Fitting a helical minibinder to the loops and strands of a venom CUB domain

A binder at this site had to cover exposed nonpolar side chains while accommodating the charged groups and backbone atoms scattered among them. Burying a greasy surface is generally favorable, but burying a polar group without a partner has a cost. The target was Venom CUB domain protein 5, and the binder was a helical protein of 80 residues.

Target sequence: MKVLLGLVLCSLISASFAQSHASALIRGMPVRRFFERWYPKGMPPFTDFTYTLNTTPDMVIELHCPAIYLFKPCSEYMFKIHDGDDVQVICETRKKFFYTSKSNTLSVQIITGKKPLKNCPKCSARPIKKT

Starting binder: DELEEELLKLFDEYWDKMLKIFKKSDKDEKEKGEIYFRYRSKFSKLFQKHKNPIRDGGDFSLEDAKKELDEFIEEVKKEV

Predicted starting complex, target first:
């Protein structure tokens, strides 16, 4: 019982940190609305949030973001794509953005400074066969 | 709404304090960048910690937020 209570408390502490992180498993249907919590108001100031996508080992992940709206400077406003050790940093507005992961996992990270972003990135991710 | 505005003003002030510390530092630019993004992440978590009670109807204390921001700034000063 004490160990179980300790695990529950650790989970609650992790849930507090999990406001900076979420994840999904993609099996067949695309995953959408990674930033649903902030839709439609947009991203708050002082945000550092990561969404991790996973699929089965035989697949990779195709990310599609119709638009990514960002402010300057790059040190304060970023959209980062983490593909293992490879990190692609996006510091300016992009439209019709596509990225295909090398493996069965991919993380996207949104970082904001003092000004809120009026729009959340609207992204979807789908599994595709690894060749 | 008024509580959130007060919280934003406080965090805006301390954001500027943090940036000034990094700007004054003589550390190598690569090392400063690595420390900056680590503390940038901590700053974001601290903001969410104090903003959540306003949204969720829990206990909110601007004094507690300021105390933690003061401790945060002292930690940044030691690292940078």
């Amino acid at each position: 019982m004490k160990v179980l209570l300790g695990l529950v408390l650790c989970s609650l502490i992790s849930a507090s940190f999990a406001q900076s992180h979420a994840s999904a498993l993609i099996r067949g249907m695309p995953v959408r609305r990674f930033f649903e919590r902030w839709y439609p108001k947009g991203m708050p100031p002082f945000t550092d949030f990561t969404y991790t996508l996973n699929t089965t080992p035989d697949m990779v992940i195709e990310l599609h973001c119709p638009a990514i709206y960002l402010f300057k400077p790059c040190s304060e406003y970023m959209f980062k794509i983490h593909d293992g050790d490879d990190v692609q940093v996006i510091c300016e507005t992009r439209k019709k953005f596509f990225y295909t992961s090398k493996s069965n996992t991919l993380s996207v990270q949104i970082i904001t400074g003092k000004k809120p972003l009026k729009n959340c990135p609207k992204c979807s991710a789908r599994p595709i066969k690894k060749t | 709404d008024e509580l959130e505005e007060e919280l934003l003003k406080l965090f805006d002030e301390y954001w500027d304090k943090m940036l000034k510390i990094f700007k004054k530092s003589d550390k190598d630019e690569k090392e400063k960048g690595e420390i900056y993004f680590r503390y940038r992440s901590k700053f974001s978590k601290l903001f969410q910690k104090h903003k959540n009670p306003i949204r969720d109807g829990g206990d909110f204390s601007l004094e507690d937020a300021k105390k933690e921001l003061d401790e945060f700034i002292e930690e940044v000063k030691k690292e940078v």

All structures were computed, and every effect on binding described here came from a calculated interface score rather than an experiment.

In the starting model, the binder's Phe11 and Trp15 on helix 1, with Phe43 and Phe47 on helix 2, gathered around the target's Phe46, a loop residue. Helix 1 also reached the target's Glu76 and Lys114, while helix 2 met strand residues including Thr47, Asp48 and Met78. Each design was compared with the parent, the best sequence up to that point, and all replacements were in the binder.

The first design changed arginine 40 to threonine and arginine 55 to methionine, both on helix 2. Predicted affinity fell steeply, and no reliable binding arrangement emerged. Arg40 had hydrogen-bonded to the target backbone at Thr47 and Thr112, which threonine was probably too short to reach. Removing Arg55 from beside the target's like-charged Arg37 evidently did not compensate.

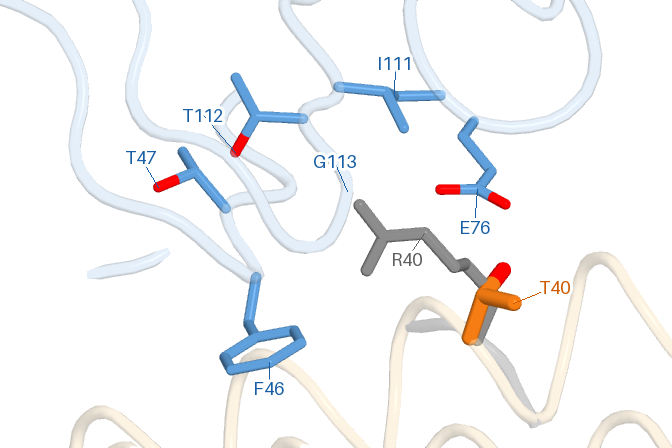
Arginine 40 to threonine, overlaid on the parent's pose near target Thr47 and Thr112, with the old side chain gray, the new one orange and target residues blue. In every panel, a dashed line is a polar contact in that particular model; the text follows the consensus of the predictions, so the two can differ.

Tyrosine 36 to tryptophan, phenylalanine 47 to tyrosine and glutamine 48 to lysine, all on helix 2, gave a design inferior by the score. Trp36 kept the hydrogen bond to the backbone of target Ser75 but lost the packing against it, so the larger ring may have fitted less well. Tyr47 still lay against target Phe46, while Lys48 found no lasting partner. New contacts elsewhere did not make up the difference.

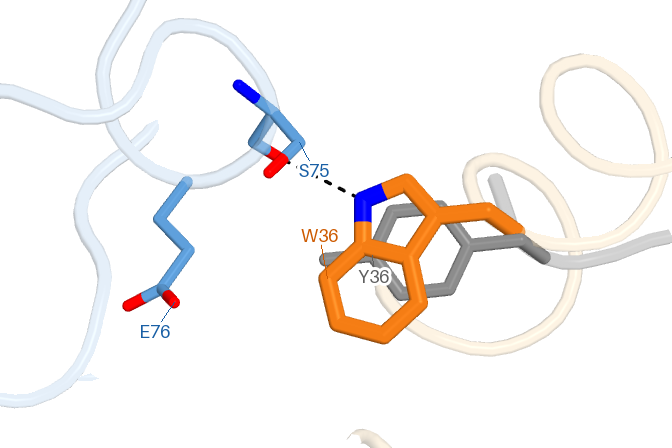
Tyrosine 36 to tryptophan beside target Ser75 and Glu76.

With aspartate 12 to tryptophan, tryptophan 15 to valine and lysine 45 to glutamate, predicted affinity dropped sharply and the binder could not be placed with confidence. Asp12 had formed a salt bridge with target Lys114, and Lys45 had rested on target Ser20. Trp15 had spanned the target's Phe46, Glu76, Gly113 and Lys114, a surface that a small branched side chain could hardly cover.

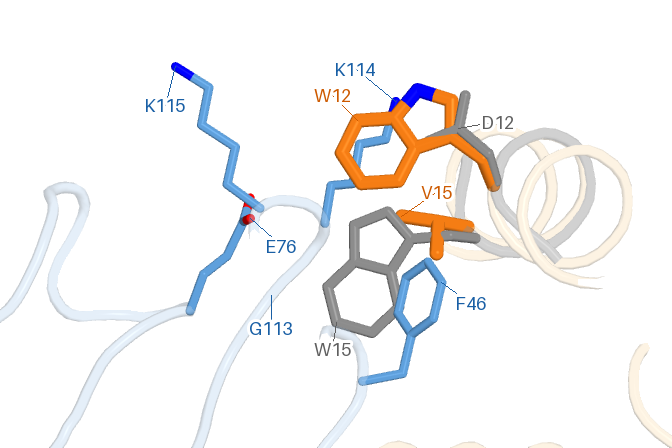
Aspartate 12 to tryptophan and tryptophan 15 to valine, overlaid on the parent's pose near target Phe46, Glu76 and Lys114.

Phenylalanine 43 to tyrosine, glutamine 48 to leucine and arginine 55 to glutamine left predicted affinity essentially unchanged, and the parent was retained. Tyr43 preserved the ring contact with target Phe46, suggesting room for a hydroxyl. Leu48 only grazed target Gln19. Gln55 removed the like-charge pairing with target Arg37, without any net benefit to the design.

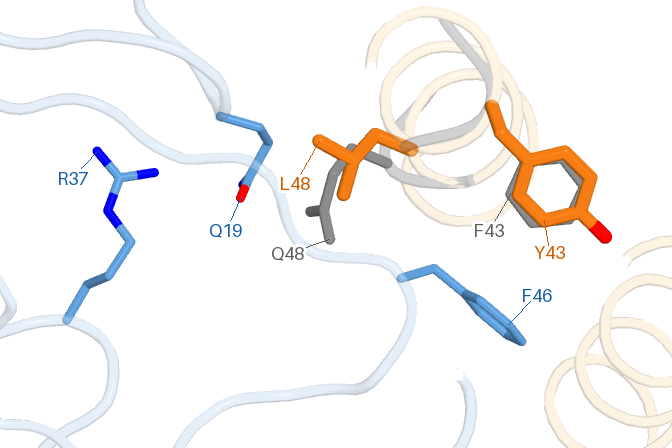
Glutamine 48 to leucine and phenylalanine 43 to tyrosine near target Gln19, Arg37 and Phe46.

A design carrying arginine 40 to proline, asparagine 52 to leucine and arginine 55 to tyrosine was far inferior by the score, with no dependable model of the complex. Proline could not supply Arg40's hydrogen bonds to the target backbone and may also have distorted helix 2. Leucine likewise could not reproduce the bond from Asn52 to target Gln19.

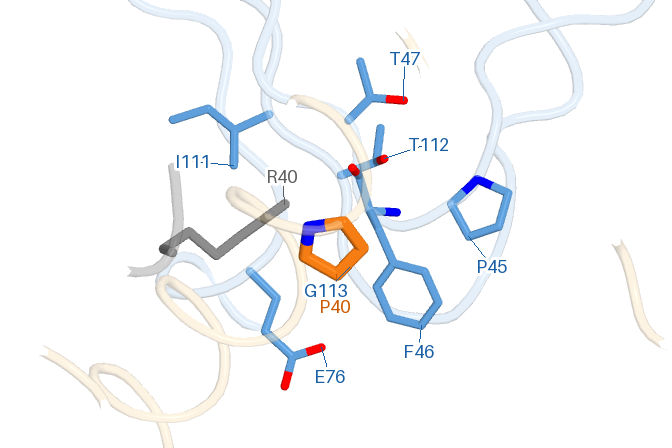
Arginine 40 to proline, overlaid on the parent's pose near target Thr47 and Thr112.

After phenylalanine 37 to leucine and serine 41 to alanine, predicted affinity fell heavily and the docking became uncertain. These residues, a turn apart on helix 2, had both faced target strands, Phe37 lying on Met78 and Ser41 hydrogen-bonding to Asp48. Methionine often packs well against aromatic rings, so losing either the ring or the hydroxyl could have been responsible.

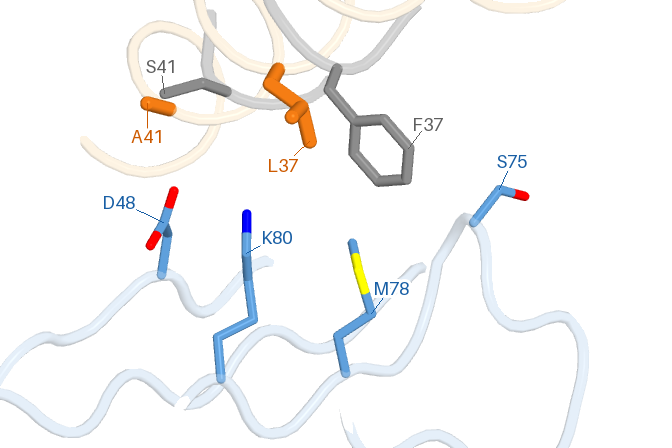
Phenylalanine 37 to leucine and serine 41 to alanine near target Asp48 and Met78.

Tryptophan 15 to tyrosine came together with phenylalanine 43 to arginine and asparagine 52 to glutamine. The design was much inferior by the score and had no trustworthy placement. Trp15 and Phe43 had both covered target Phe46, and Asn52 had bonded to target Gln19. Putting a charge into the aromatic cluster at position 43 seemed the likeliest problem, though it was not tested alone.

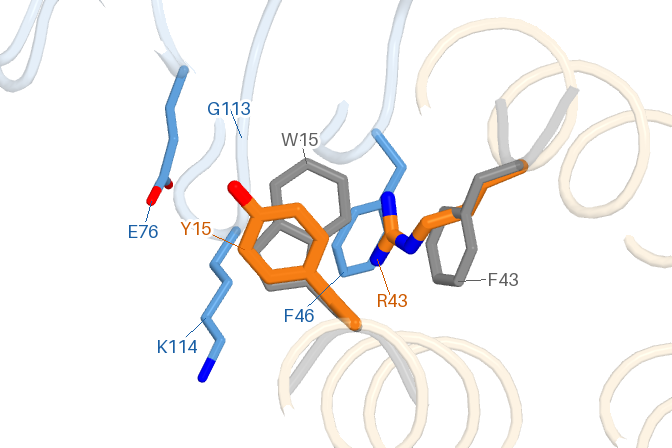
Tryptophan 15 to tyrosine and phenylalanine 43 to arginine, overlaid on the parent's pose around target Phe46.

Serine 44 to arginine, phenylalanine 47 to tyrosine and asparagine 52 to histidine lowered predicted affinity greatly, leaving the complex unresolved. Ser44 had sat close against the target's Thr47 and Asp48 while hydrogen-bonding to the backbone of its Phe46. Arginine probably did not fit that space, however attractive the nearby aspartate. Tyr47 had already proved compatible with a bound model, making it a weaker suspect.

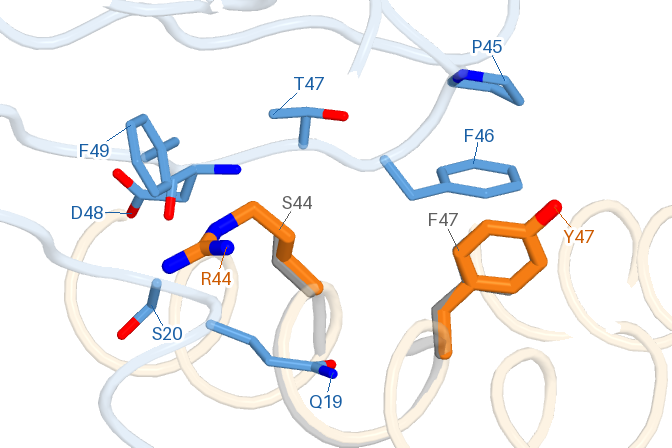
Serine 44 to arginine and phenylalanine 47 to tyrosine, overlaid on the parent's pose near target Phe46, Thr47 and Asp48.

Another design combined tryptophan 15 to histidine, tyrosine 36 to lysine and phenylalanine 43 to methionine. Predicted affinity plunged, and no convincing arrangement was found. Histidine offered less surface than Trp15, and methionine lacked the flat face that Phe43 had presented to target Phe46. Tyr36's ring was also gone from target Ser75, so the cost could have been spread across the site.

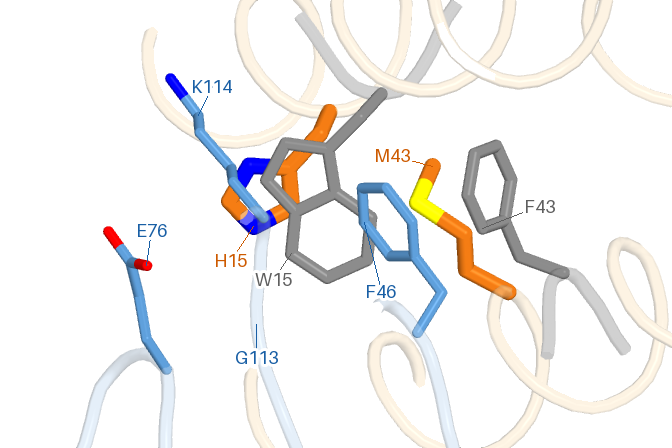
Tryptophan 15 to histidine and phenylalanine 43 to methionine near target Phe46, Glu76 and Lys114.

Aspartate 12 to serine with phenylalanine 47 to tyrosine was superior by the score and became the parent. Ser12 gave up the salt bridge to target Lys114, while Tyr47 now packed against target Pro45 as well as Phe46. The binder's Leu8 settled onto the same pair, and Trp15 gained a hydrogen bond to target Glu76. Better coverage of the loop plausibly outweighed an exposed ion pair, although neither replacement could be credited alone.

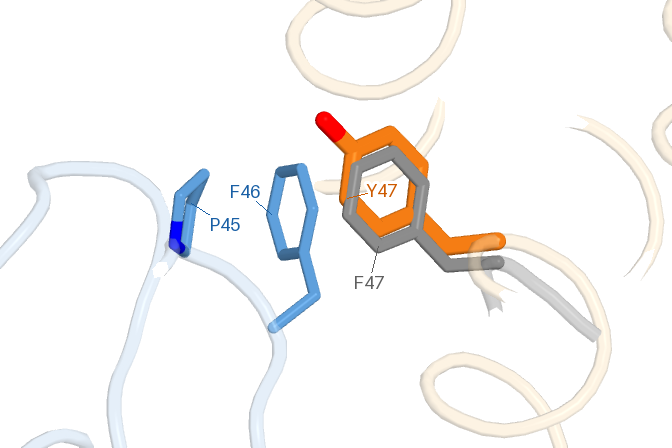
Phenylalanine 47 to tyrosine beside target Pro45 and Phe46.

On this parent, tryptophan 15 to tyrosine and phenylalanine 72 to leucine made predicted affinity fall. Tyr15 still touched the target's Phe46, Glu76 and Lys114, but lost Gly113 and the hydrogen bond to Glu76. Bonds from the binder's Arg40, Ser41 and Ser44 also disappeared. Position 72, on helix 3, had no stable target contact either way, so any effect there was presumably through the binder's own packing.

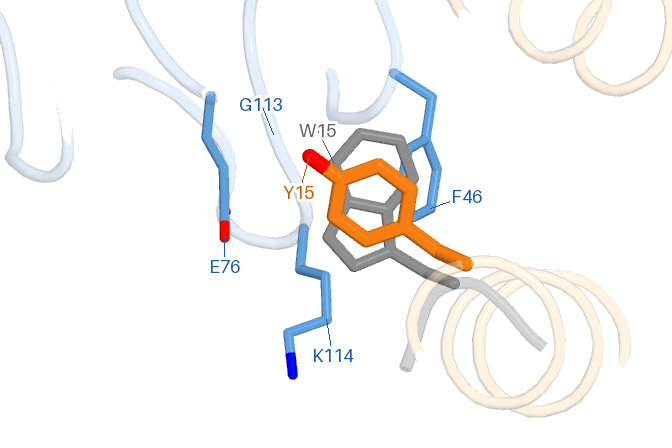
Tryptophan 15 to tyrosine among target Phe46, Glu76, Gly113 and Lys114.

Lysine 42 to isoleucine, phenylalanine 43 to asparagine and lysine 78 to alanine produced a design far inferior by the score. The binder shifted, and Asn43 only brushed target Phe46, where the ring had packed. Previously uninvolved, position 42 now met target Ile13 and position 78 grazed target Lys2. Meanwhile Tyr47 left target Pro45 and Trp15 lost its bond to target Glu76, suggesting that the new contacts were poor substitutes for an intact aromatic cluster.

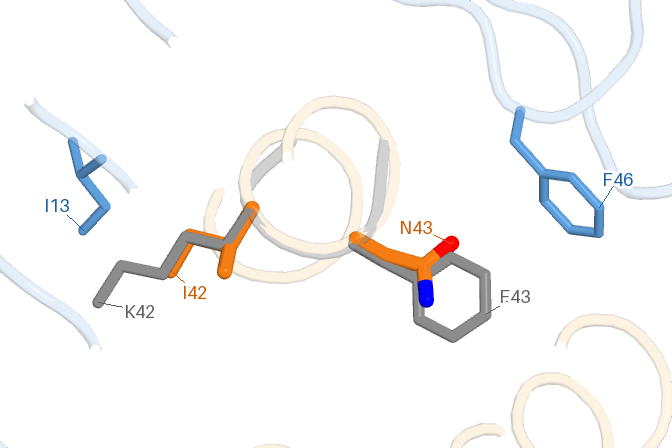
Lysine 42 to isoleucine and phenylalanine 43 to asparagine near target Ile13 and Phe46, with the parent overlaid on the new pose.

For aspartate 16 to alanine, leucine 19 to asparagine and tyrosine 36 to leucine, predicted affinity was far lower and the binder's position uncertain. Alanine could not maintain Asp16's salt bridge to target Lys114, nor leucine the hydrogen bond from Tyr36 to the backbone of target Ser75. Leu19 had only skimmed target Glu76, so the other losses were more obvious explanations.

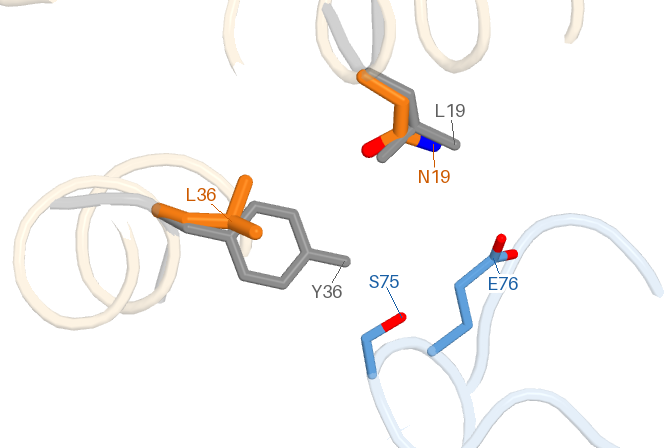
Tyrosine 36 to leucine and leucine 19 to asparagine, overlaid on the parent's pose near target Ser75 and Glu76.

Serine 12 to phenylalanine, phenylalanine 37 to leucine and glutamine 48 to leucine brought a large fall in predicted affinity, with no credible docked structure. Phe37 had covered the target's Met78 and Ile111, and leucine there had now accompanied two steep declines. A bulky residue at position 12 might also have crowded target Phe46 and Lys114. Leu48, at the margin near target Gln19, had been tolerated earlier.

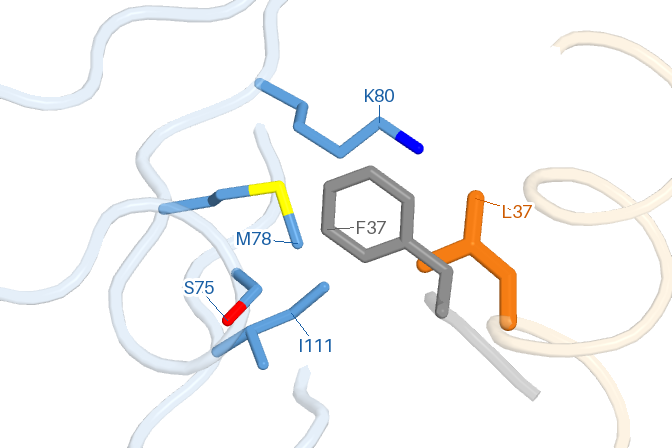
Phenylalanine 37 to leucine near target Met78 and Ile111.

Predicted affinity rose with leucine 8 to tyrosine, lysine 45 to alanine and proline 53 to isoleucine, and all three were carried forward. Tyr8, on helix 1, kept leucine's packing on target Pro45 and Phe46 and also reached target Lys114, hydrogen-bonding to its backbone. A ring tipped with a hydroxyl seemed well suited to linking those two loops. Ala45 and Ile53 made no persistent target contact, though indirect contributions remained possible.

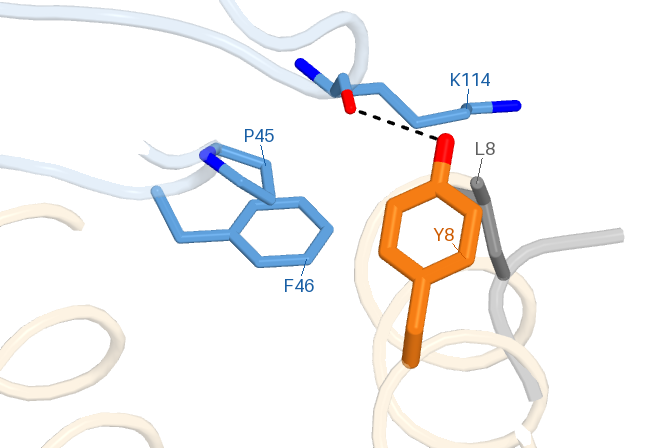
Leucine 8 to tyrosine beside target Pro45, Phe46 and Lys114.

Tyrosine 36 to glutamine plus tyrosine 47 to isoleucine was inferior by the score. Gln36 lost hold of target Ser75, and Ile47 retained target Phe46 but not Pro45. The binder moved, and its Tyr8 and Ser12 came away from target Lys114. The two replaced rings may have helped to set the orientation of the whole binder.

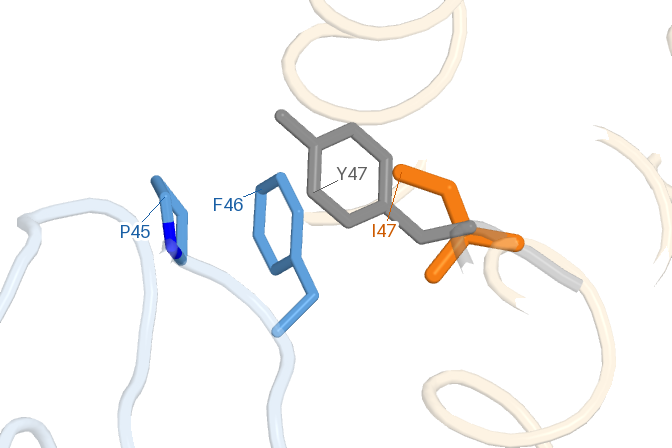
Tyrosine 47 to isoleucine beside target Pro45 and Phe46.

Pairing tryptophan 15 to tyrosine with glutamine 48 to lysine gave a design superior by the score, which became the parent. Tyr15 lost target Gly113 but this time kept the hydrogen bond to target Glu76. Lys48 packed on target Gln19, where glutamine had merely brushed target Phe17, while Arg40 gave up contacts with target Ser75 and Glu76. Both replacements had appeared in inferior designs, so their value apparently depended on the surrounding sequence.

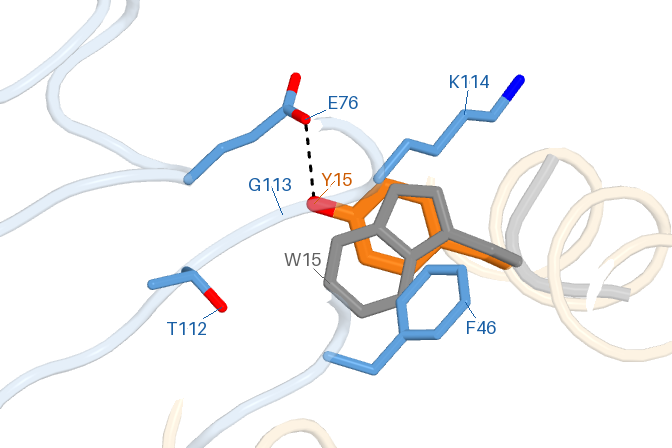
Tryptophan 15 to tyrosine among target Phe46, Glu76 and Lys114.

With glutamate 2 to arginine and leucine 19 to lysine, both on helix 1, predicted affinity fell. Lys19 turned a glancing contact with target Glu76 into a salt bridge and hydrogen-bonded to target Ser75, while position 2 stayed clear of the target. The contacts explained the decline poorly, although Tyr47 did lose its packing on target Pro45.

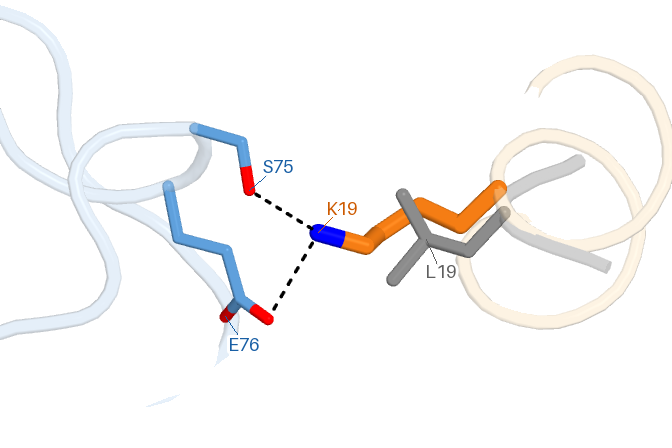
Leucine 19 to lysine near target Ser75 and Glu76.

The best design overall was therefore the one that had paired Tyr15 with Lys48, inheriting Tyr8, Ser12, Ala45, Tyr47 and Ile53. It was far superior to the start by the score, and its interface was modelled with confidence.

Final binder: DELEEELYKLFSEYYDKMLKIFKKSDKDEKEKGEIYFRYRSKFSALYKKHKNIIRDGGDFSLEDAKKELDEFIEEVKKEV

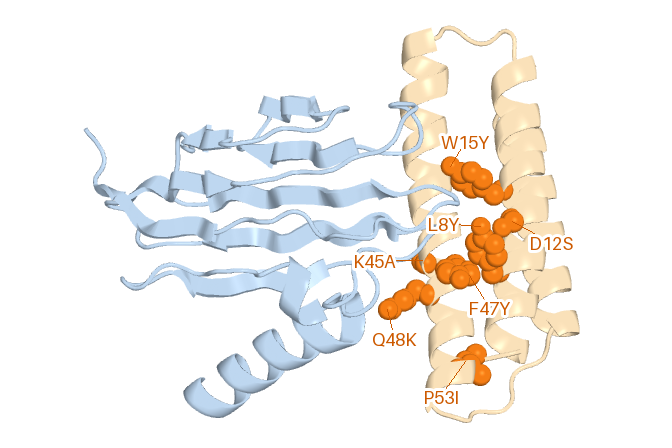
The whole final complex, with the target pale blue, the binder pale orange and side chains that differ from the start as orange spheres.

Taken together, the predictions favored an aromatic enclosure of the target's Pro45 and Phe46, built from binder positions 8, 11, 15, 43 and 47. Tyrosine suited 8 and 47, phenylalanine or tyrosine suited 43, and 15 took tryptophan or tyrosine, preferably bonded to target Glu76. Around that core, the best models kept Tyr36 on target Ser75, Phe37 on target Met78 and Ile111, and Arg40 reaching the target backbone at Thr112. Small serines at 41 and 44 served the target's Asp48 and Phe46 backbone, Ser12 and Asp16 met its Lys114, and Lys48 met its Gln19.

The predictions argued against nonaromatic residues in the central cluster, bulk at 12 or 44, and replacing Tyr36, Phe37 or Arg40, though all these lessons came from combined replacements. They favored close packing and hydrogen bonds to the target's backbone more consistently than additional salt bridges.